Nanobody variants against ribosomal silencing factor RsfS

A tryptophan on a β-strand, flanked by other hydrophobic side chains and bordered by acidic ones, marked the binding site on ribosomal silencing factor RsfS from a Chlorobiota bacterium. All structures and binding outcomes here were computed, and none was measured by experiment.

Target sequence: MLVQTERKRDAAHSKAYALYCARAVEDKKAEDILIFDLTDVEGAPATYFVLCSCLSEVQVDAVSAGMERAGKDAGQGLPKSEGWDAKQWVILDYFDVVVHVFHQDARDFYRLEKLWSEADFYTIQESKAAKMNKTAKTALLNDLQNNRRIPARYAEQSSGYTKDK

Starting nanobody: EVQLVESGGGLVQAGGSLRLSCVASGITGGLKMMAWYRQPPGNERDWVATINSWYTIYADSVKGRFTVSRDNAKNTLYLQMNSLEPEDTATYYCWDEDRGIWGQGTLVTVSS

A model of the two together, with the target as the first chain:
Amino acid sequence: MLVQTERKRDAAHSKAYALYCARAVEDKKAEDILIFDLTDVEGAPATYFVLCSCLSEVQVDAVSAGMERAGKDAGQGLPKSEGWDAKQWVILDYFDVVVHVFHQDARDFYRLEKLWSEADFYTIQESKAAKMNKTAKTALLNDLQNNRRIPARYAEQSSGYTKDK
Amino acid sequence: EVQLVESGGGLVQAGGSLRLSCVASGITGGLKMMAWYRQPPGNERDWVATINSWYTIYADSVKGRFTVSRDNAKNTLYLQMNSLEPEDTATYYCWDEDRGIWGQGTLVTVSS
């Protein structure tokens, strides 16, 4: 018996919604917006990712809430979500499109660009998707590898000394 | 109220395997984003892996040897450690990212 995963949207509709999400987070002033096209990536949990970065936990909260509202305005209902309490990485799962709202520190730490490097990457320029060419993508991935810093949040307290609360 | 308790640590020979467990008690809503960290003797606590409902992400030093999984029905996080090396000797901690809670740790000693 063939068991098929049911798609919520066809491929063209999925791409259009990913762009809509990228515009929504851009309108809330999120930075470093990147769209992953995962259509041909084996084992991918979605067809598209939309990534963005925020400078503060307050901004993570605002961008994530704004994205939820934008999804409701587009008739999508509430996404499956996690990360609201820590405000480091909020995931908003609309099934075929997953939006990742990162605090900059979590973005730099987890490096989803490296994890999903088989995807095609798109930037947003004047509300349009622009495909990242191979040279630019390679430069991005090399920079992530070569300039890695572990943010203080993810480097634990060392040597058994003072505990912050 | 919420507590994380690790278990499964012990002494193992290089090349061997261990499976660690982290049981969350007092939790409502199930496990969310969880992580494993380790603290080698005399050193800082290092990140090992993170898991949420979508992904598992590993530190380069353990990728291919360690596997994180979880059983939300039991509120339990697991770390399967294979091909252990003396450099893996550490106290292993589970971390609940969203709730900001550490476990008490379980010691793993890998002998040559």
């Amino acid at each position: 018996m063939l068991v098929q995963t049911e798609r919520k949207r066809d491929a063209a509709h999925s791409k259009a919604y990913a762009l809509y999400c990228a515009r929504a987070v851009e309108d809330k002033k999120a930075e470093d917006i990147l769209i992953f096209d995962l259509t041909d990536v084996e084992g991918a949990p979605a067809t598209y990712f939309v990534l963005c970065s925020c400078l503060s936990e307050v901004q993570v909260d605002a961008v994530s809430a704004g994205m939820e509202r934008a999804g409701k305005d587009a008739g999508q209902g509430l996404p499956k979500s996690e990360g609201w309490d820590a405000k480091q990485w909020v995931i908003l799962d609309y099934f075929d499109v997953v939006v990742h709202v990162f605090h900059q520190d979590a973005r730099d730490f987890y490096r989803l660009e490296k994890l999903w490097s088989e995807a095609d990457f798109y930037t947003i320029q004047e509300s349009k998707a622009a495909k990242m060419n191979k040279t630019a993508k390679t430069a991005l991935l090399n920079d992530l590898q070569n300039n890695r810093r572990i943010p203080a949040r993810y480097a634990e307290q060392s040597s058994g000394y003072t505990k912050d609360k | 109220e919420v507590q994380l308790v690790e278990s499964g640590g012990g002494l193992v020979q290089a090349g061997g395997s261990l499976r660690l467990s982290c049981v969350a008690s007092g939790i409502t809503g199930g496990l969310k984003m969880m992580a494993w960290y380790r603290q080698p003797p005399g050193n800082e606590r290092d990140w090992v892996a993170t898991i949420n409902s979508w992904y598992t992400i590993y530190a380069d030093s353990v990728k291919g040897r360690f596997t994180v999984s979880r059983d939300n029905a039991k509120n339990t996080l697991y770390l399967q450690m294979n091909s252990l090396e003396p450099e893996d000797t550490a106290t292993y901690y589970c971390w609940d990212e969203d709730r900001g809670i550490w476990g008490q740790g379980t010691l793993v000693t890998v002998s040559s």

Numbering ran sequentially along each chain, without an antibody scheme. The tryptophan, target W89, initially touched binder M33 in CDR1 and Y55 and I57 in CDR2. Binder S53 and W54 hydrogen-bonded to target E82 and D93, respectively.

The first variant carried D98→N in CDR3, where the binder's aspartate lay against the like-charged target D85. Predicted affinity was essentially unchanged, and the starting design was retained. The asparagine still touched D85, suggesting that the repulsion had cost little.

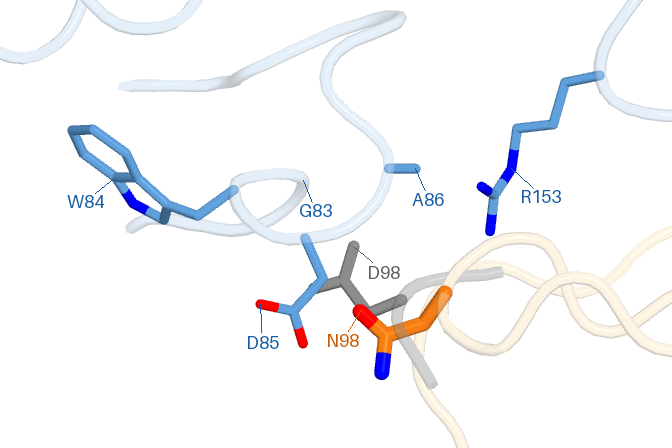
D98→N near target D85, A86 and R153, with the old side chain gray, the new one orange and target residues blue. Here and below, any dashes link polar atoms that lie close in one sampled model; the description keeps to bonds found in a majority of the models.

I57→G removed a CDR2 side chain that rested against target W89, Y110 and L115. This variant was predicted to bind far worse and gave no reliable bound model. Glycine probably left a hydrophobic gap and loosened the backbone.

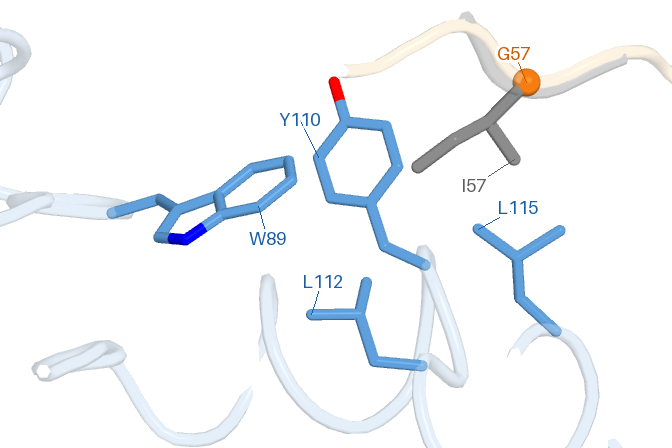
I57→G overlaid on the earlier pose, with target W89, Y110, L112 and L115.

In CDR1, M33→R replaced the methionine that touched target W89. Predicted affinity increased, making this the best design so far. The arginine kept that packing, hydrogen-bonded to the W89 backbone and formed a salt bridge with target E82. Its long stem and charged tip seemed to suit an aromatic surface with a polar edge, outweighing a lost salt bridge between binder E97 and target R153.

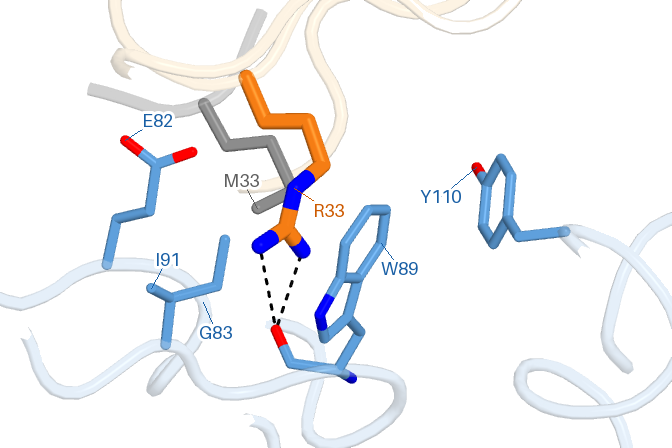
M33→R beside target E82, W89 and I91.

Next came R33→H/S53→R/A59→E. Binder R33 had engaged target E82 and W89, while in CDR2 S53 hydrogen-bonded to E82 and A59 had no steady partner. Predicted affinity decreased sharply, and the complex could not be modelled with confidence. Disrupted bonding to E82 was a plausible cause, though no mutation could be singled out.

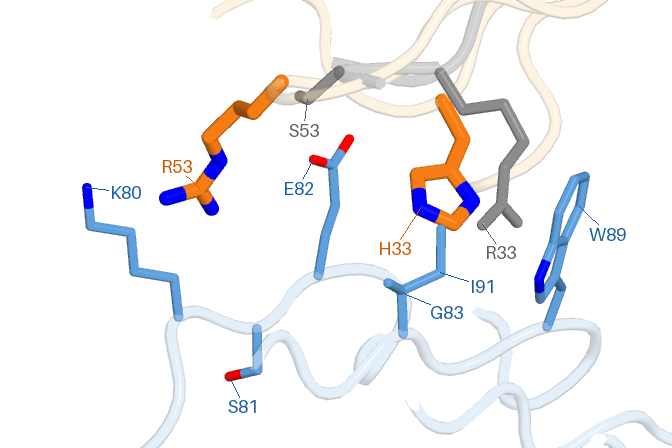
R33→H/S53→R among target K80, E82, W89 and I91.

K32→R/W95→F altered a CDR1 lysine that grazed target S81 and E82 and a CDR3 tryptophan that lay against target Q157. The pair was predicted to bind much worse, with no dependable placement on the target. Both mutations were chemically conservative, and the earlier contacts did not explain so large a loss.

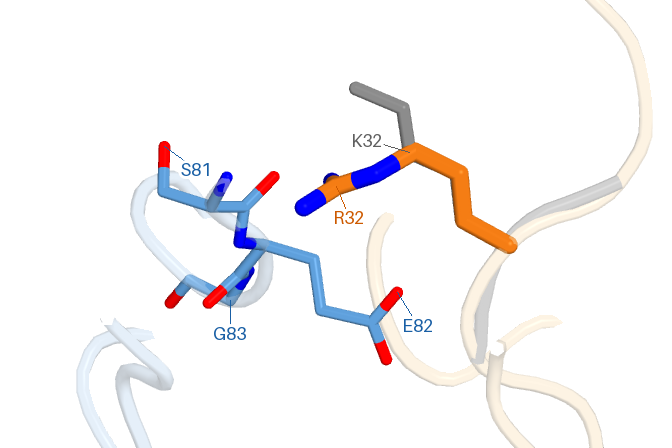
K32→R overlaid on the earlier pose, with target S81, E82 and G83.

Y55→I/D98→E/G100→A changed both CDR2 and CDR3. Binder Y55 had occupied a pocket of target P45, F49, W89, H100, L115 and W116, whereas D98 only brushed the target loop around D85, and G100 target S158. Predicted affinity decreased. The binder shifted, with I55 touching target F49, W89 and L112, and E98 hydrogen-bonding to that loop's backbone while close to the negative D85. Binder R33 and S53 lost their bonds to target E82. Those losses and a less well filled pocket may have outweighed the new hydrogen bonds.

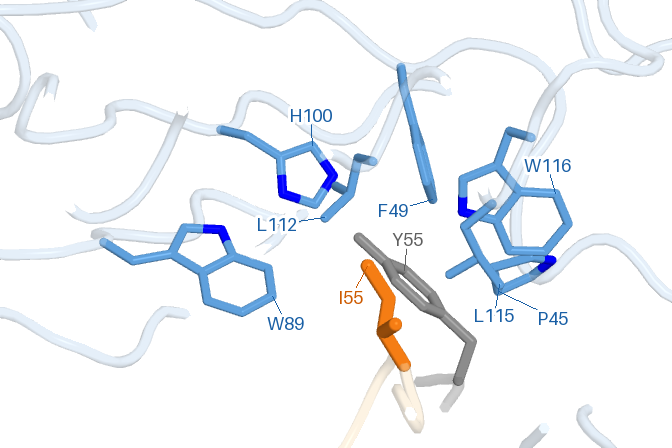
Y55→I among target F49, W89, H100, L112 and W116.

S53→Y/D98→A replaced the binder serine bonded to target E82 and the aspartate at the edge of the target's D85 loop. A large decrease in predicted affinity followed, leaving the bound arrangement uncertain. Tyrosine may have been too bulky to reproduce the serine's bond, although the alanine could also have contributed.

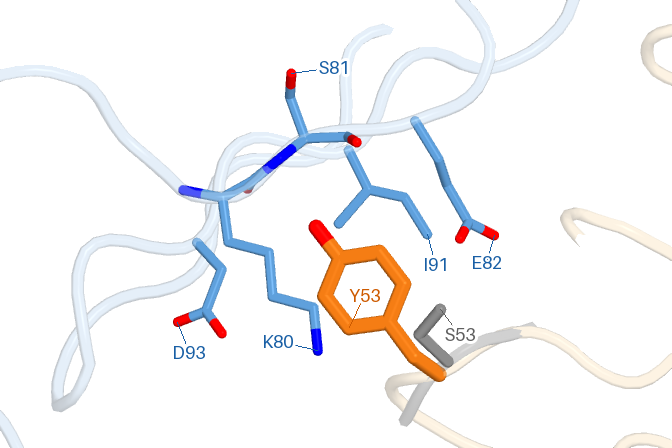
S53→Y overlaid on the earlier pose, with target K80, E82 and D93.

Within CDR2, S53→R/Y55→L/I57→W changed the serine at target E82, the tyrosine in the pocket and the isoleucine against target W89 and Y110. The variant was predicted to bind far worse, and no trustworthy complex emerged. Enlarging the outer side chains while shrinking the middle one probably spoiled the loop's fit.

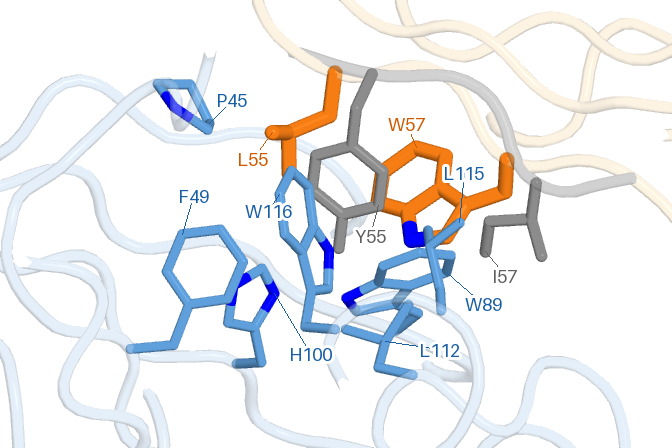
Y55→L/I57→W with target F49, W89, L115 and W116.

D98→S alone shortened the CDR3 residue that lightly touched target G83, D85 and A86. Predicted affinity decreased steeply, and the binder could not be placed reliably. Such marginal contacts offered no clear explanation.

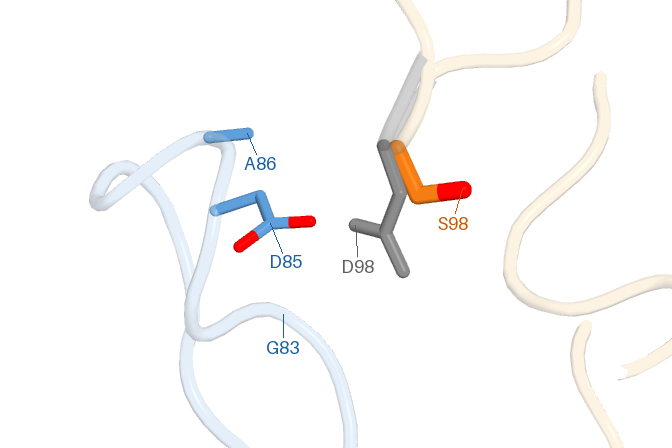
D98→S overlaid on the earlier pose, with target G83, D85 and A86.

R33→K/N52→D exchanged the binder arginine at target E82 and W89 and a CDR2 asparagine resting on target I91. This combination was predicted to bind much worse and lacked a convincing bound structure. Lysine may not have matched arginine's hydrogen bonding, and aspartate may have been poorly suited to hydrophobic I91 and the nearby acidic E82.

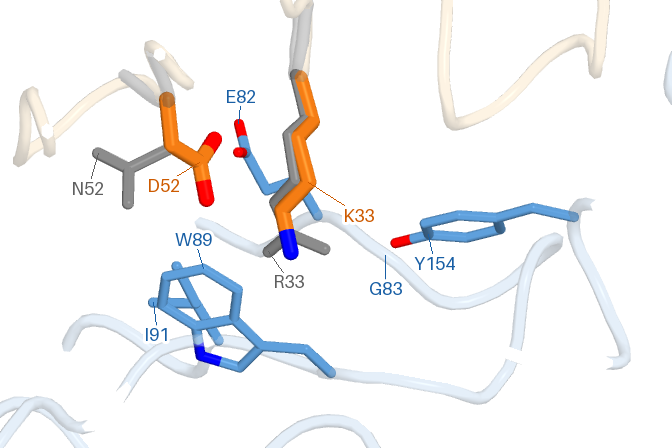
R33→K/N52→D overlaid on the earlier pose, with target E82, W89 and I91.

Y55→F/D98→N, still on the M33→R design, removed the hydroxyl from the binder's pocket tyrosine and the charge next to target D85. It was predicted to bind better and became the best design so far. F55 contacted target F49, W89, H100, L112, L115 and W116, while N98 only skimmed D85. The gain came although binder R33 lost its salt bridge to target E82, and binder T50 its hydrogen bond to target Y110. Phenylalanine plausibly suited the largely nonpolar pocket, but neither mutation was tested alone on this background.

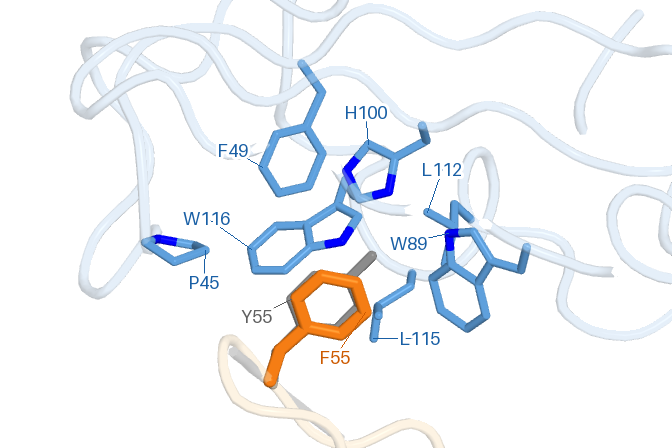
Y55→F among target F49, W89, H100, L112, L115 and W116.

K32→D/I57→Y reversed the charge of a binder lysine now lying against target E82 and enlarged the isoleucine touching target W89, Y110 and L112. Predicted affinity decreased greatly, with no well-defined complex. Repulsion from E82, crowding by the tyrosine, or both could have been responsible.

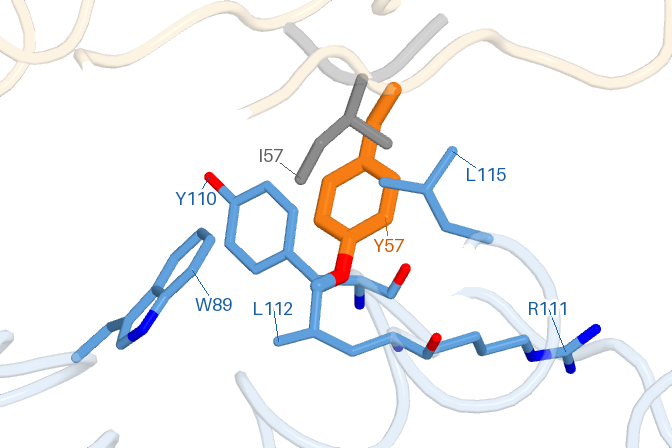
I57→Y beside target W89, Y110, L112 and L115.

T56→V/N98→S/G100→R involved peripheral binder positions: T56 in CDR2 grazed target L115, N98 grazed target D85, and G100 had no stable contact. Predicted affinity increased, and all three mutations were carried forward. V56 remained marginal, S98 settled against D85, and R100 formed a salt bridge with target D164 despite lying near the positive target R153. That bridge may have helped, but its effect was not isolated. Serine at 98 had fared badly before, so its effect apparently depended on the surrounding sequence.

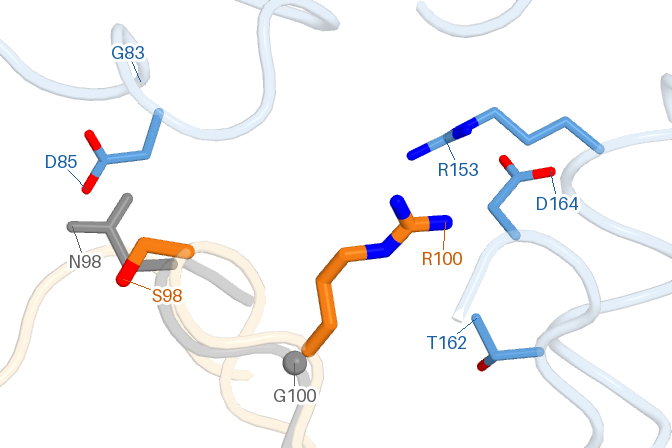
N98→S/G100→R with target D85, R153 and D164.

N52→I put a hydrophobic side chain in place of the CDR2 asparagine on target I91. The variant was predicted to bind far worse. Isoleucine touched both I91 and target E82, but E82 lost its hydrogen bond from binder S53 and its contact with binder K32. The branched, nonpolar group probably disturbed the polar arrangement around this glutamate.

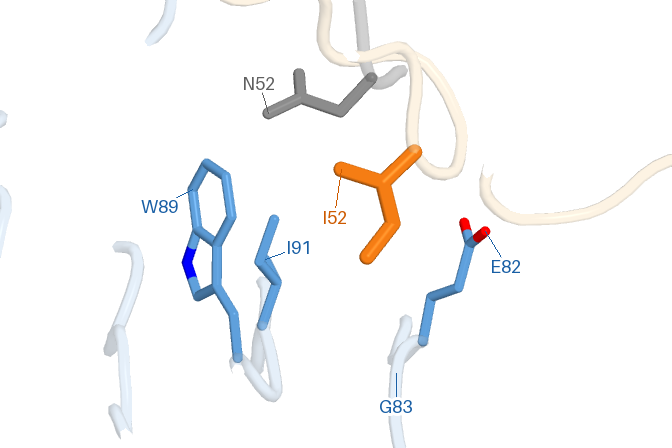
N52→I near target E82, W89 and I91.

R33→S/I57→T shortened two binder residues that lay against target W89, with R33 also bonded to its backbone and I57 also touching target Y110. Predicted affinity decreased by a wide margin. S33 scarcely reached target E82, and T57 only brushed target Y110 and L115. Neither retained contact with W89, which likely accounted for the loss.

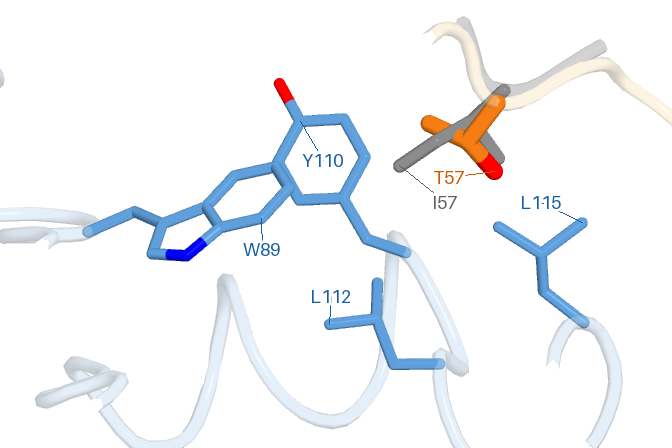
I57→T beside target W89, Y110 and L115.

The best design overall carried M33→R/Y55→F/T56→V/D98→S/G100→R. It was predicted to bind far better than the starting nanobody, and its interface was modelled with confidence.

Final nanobody: EVQLVESGGGLVQAGGSLRLSCVASGITGGLKRMAWYRQPPGNERDWVATINSWFVIYADSVKGRFTVSRDNAKNTLYLQMNSLEPEDTATYYCWDESRRIWGQGTLVTVSS

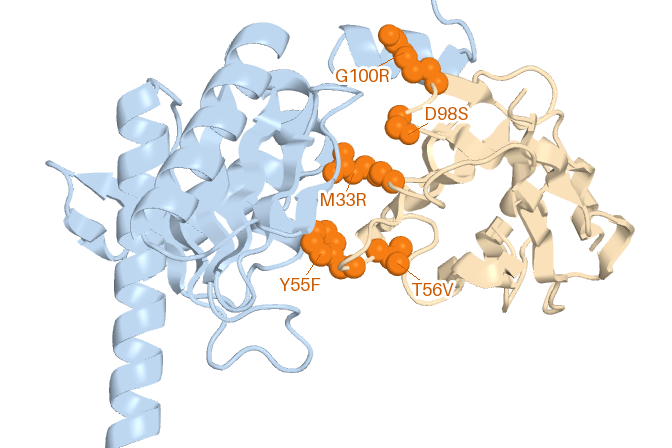
The final complex, with the target pale blue, the binder pale orange and side chains that differ from the start as orange spheres.

The predictions favored a binder that surrounded target W89 with arginine at 33, an aromatic ring at 55 (phenylalanine in the best design) and isoleucine at 57. They also favored small, neutral polar residues at binder 52 and 53, near target E82. Binder W54 at target I91 and D93, W47 at target F109 and Y110, and D60 at target K114 supported the interface but were never varied. In CDR3, an arginine reaching target D164 belonged to a favorable combination, while position 98 followed no simple rule. The changes to avoid on the evidence of single mutations were glycine at binder 57, isoleucine at 52 and serine at 98 on its own. Shorter side chains at 33, bulky ones at 53 or 57, aliphatic ones at 55 and acids at 32 or 52 also accompanied lower predicted affinity, although each was tried only in combination.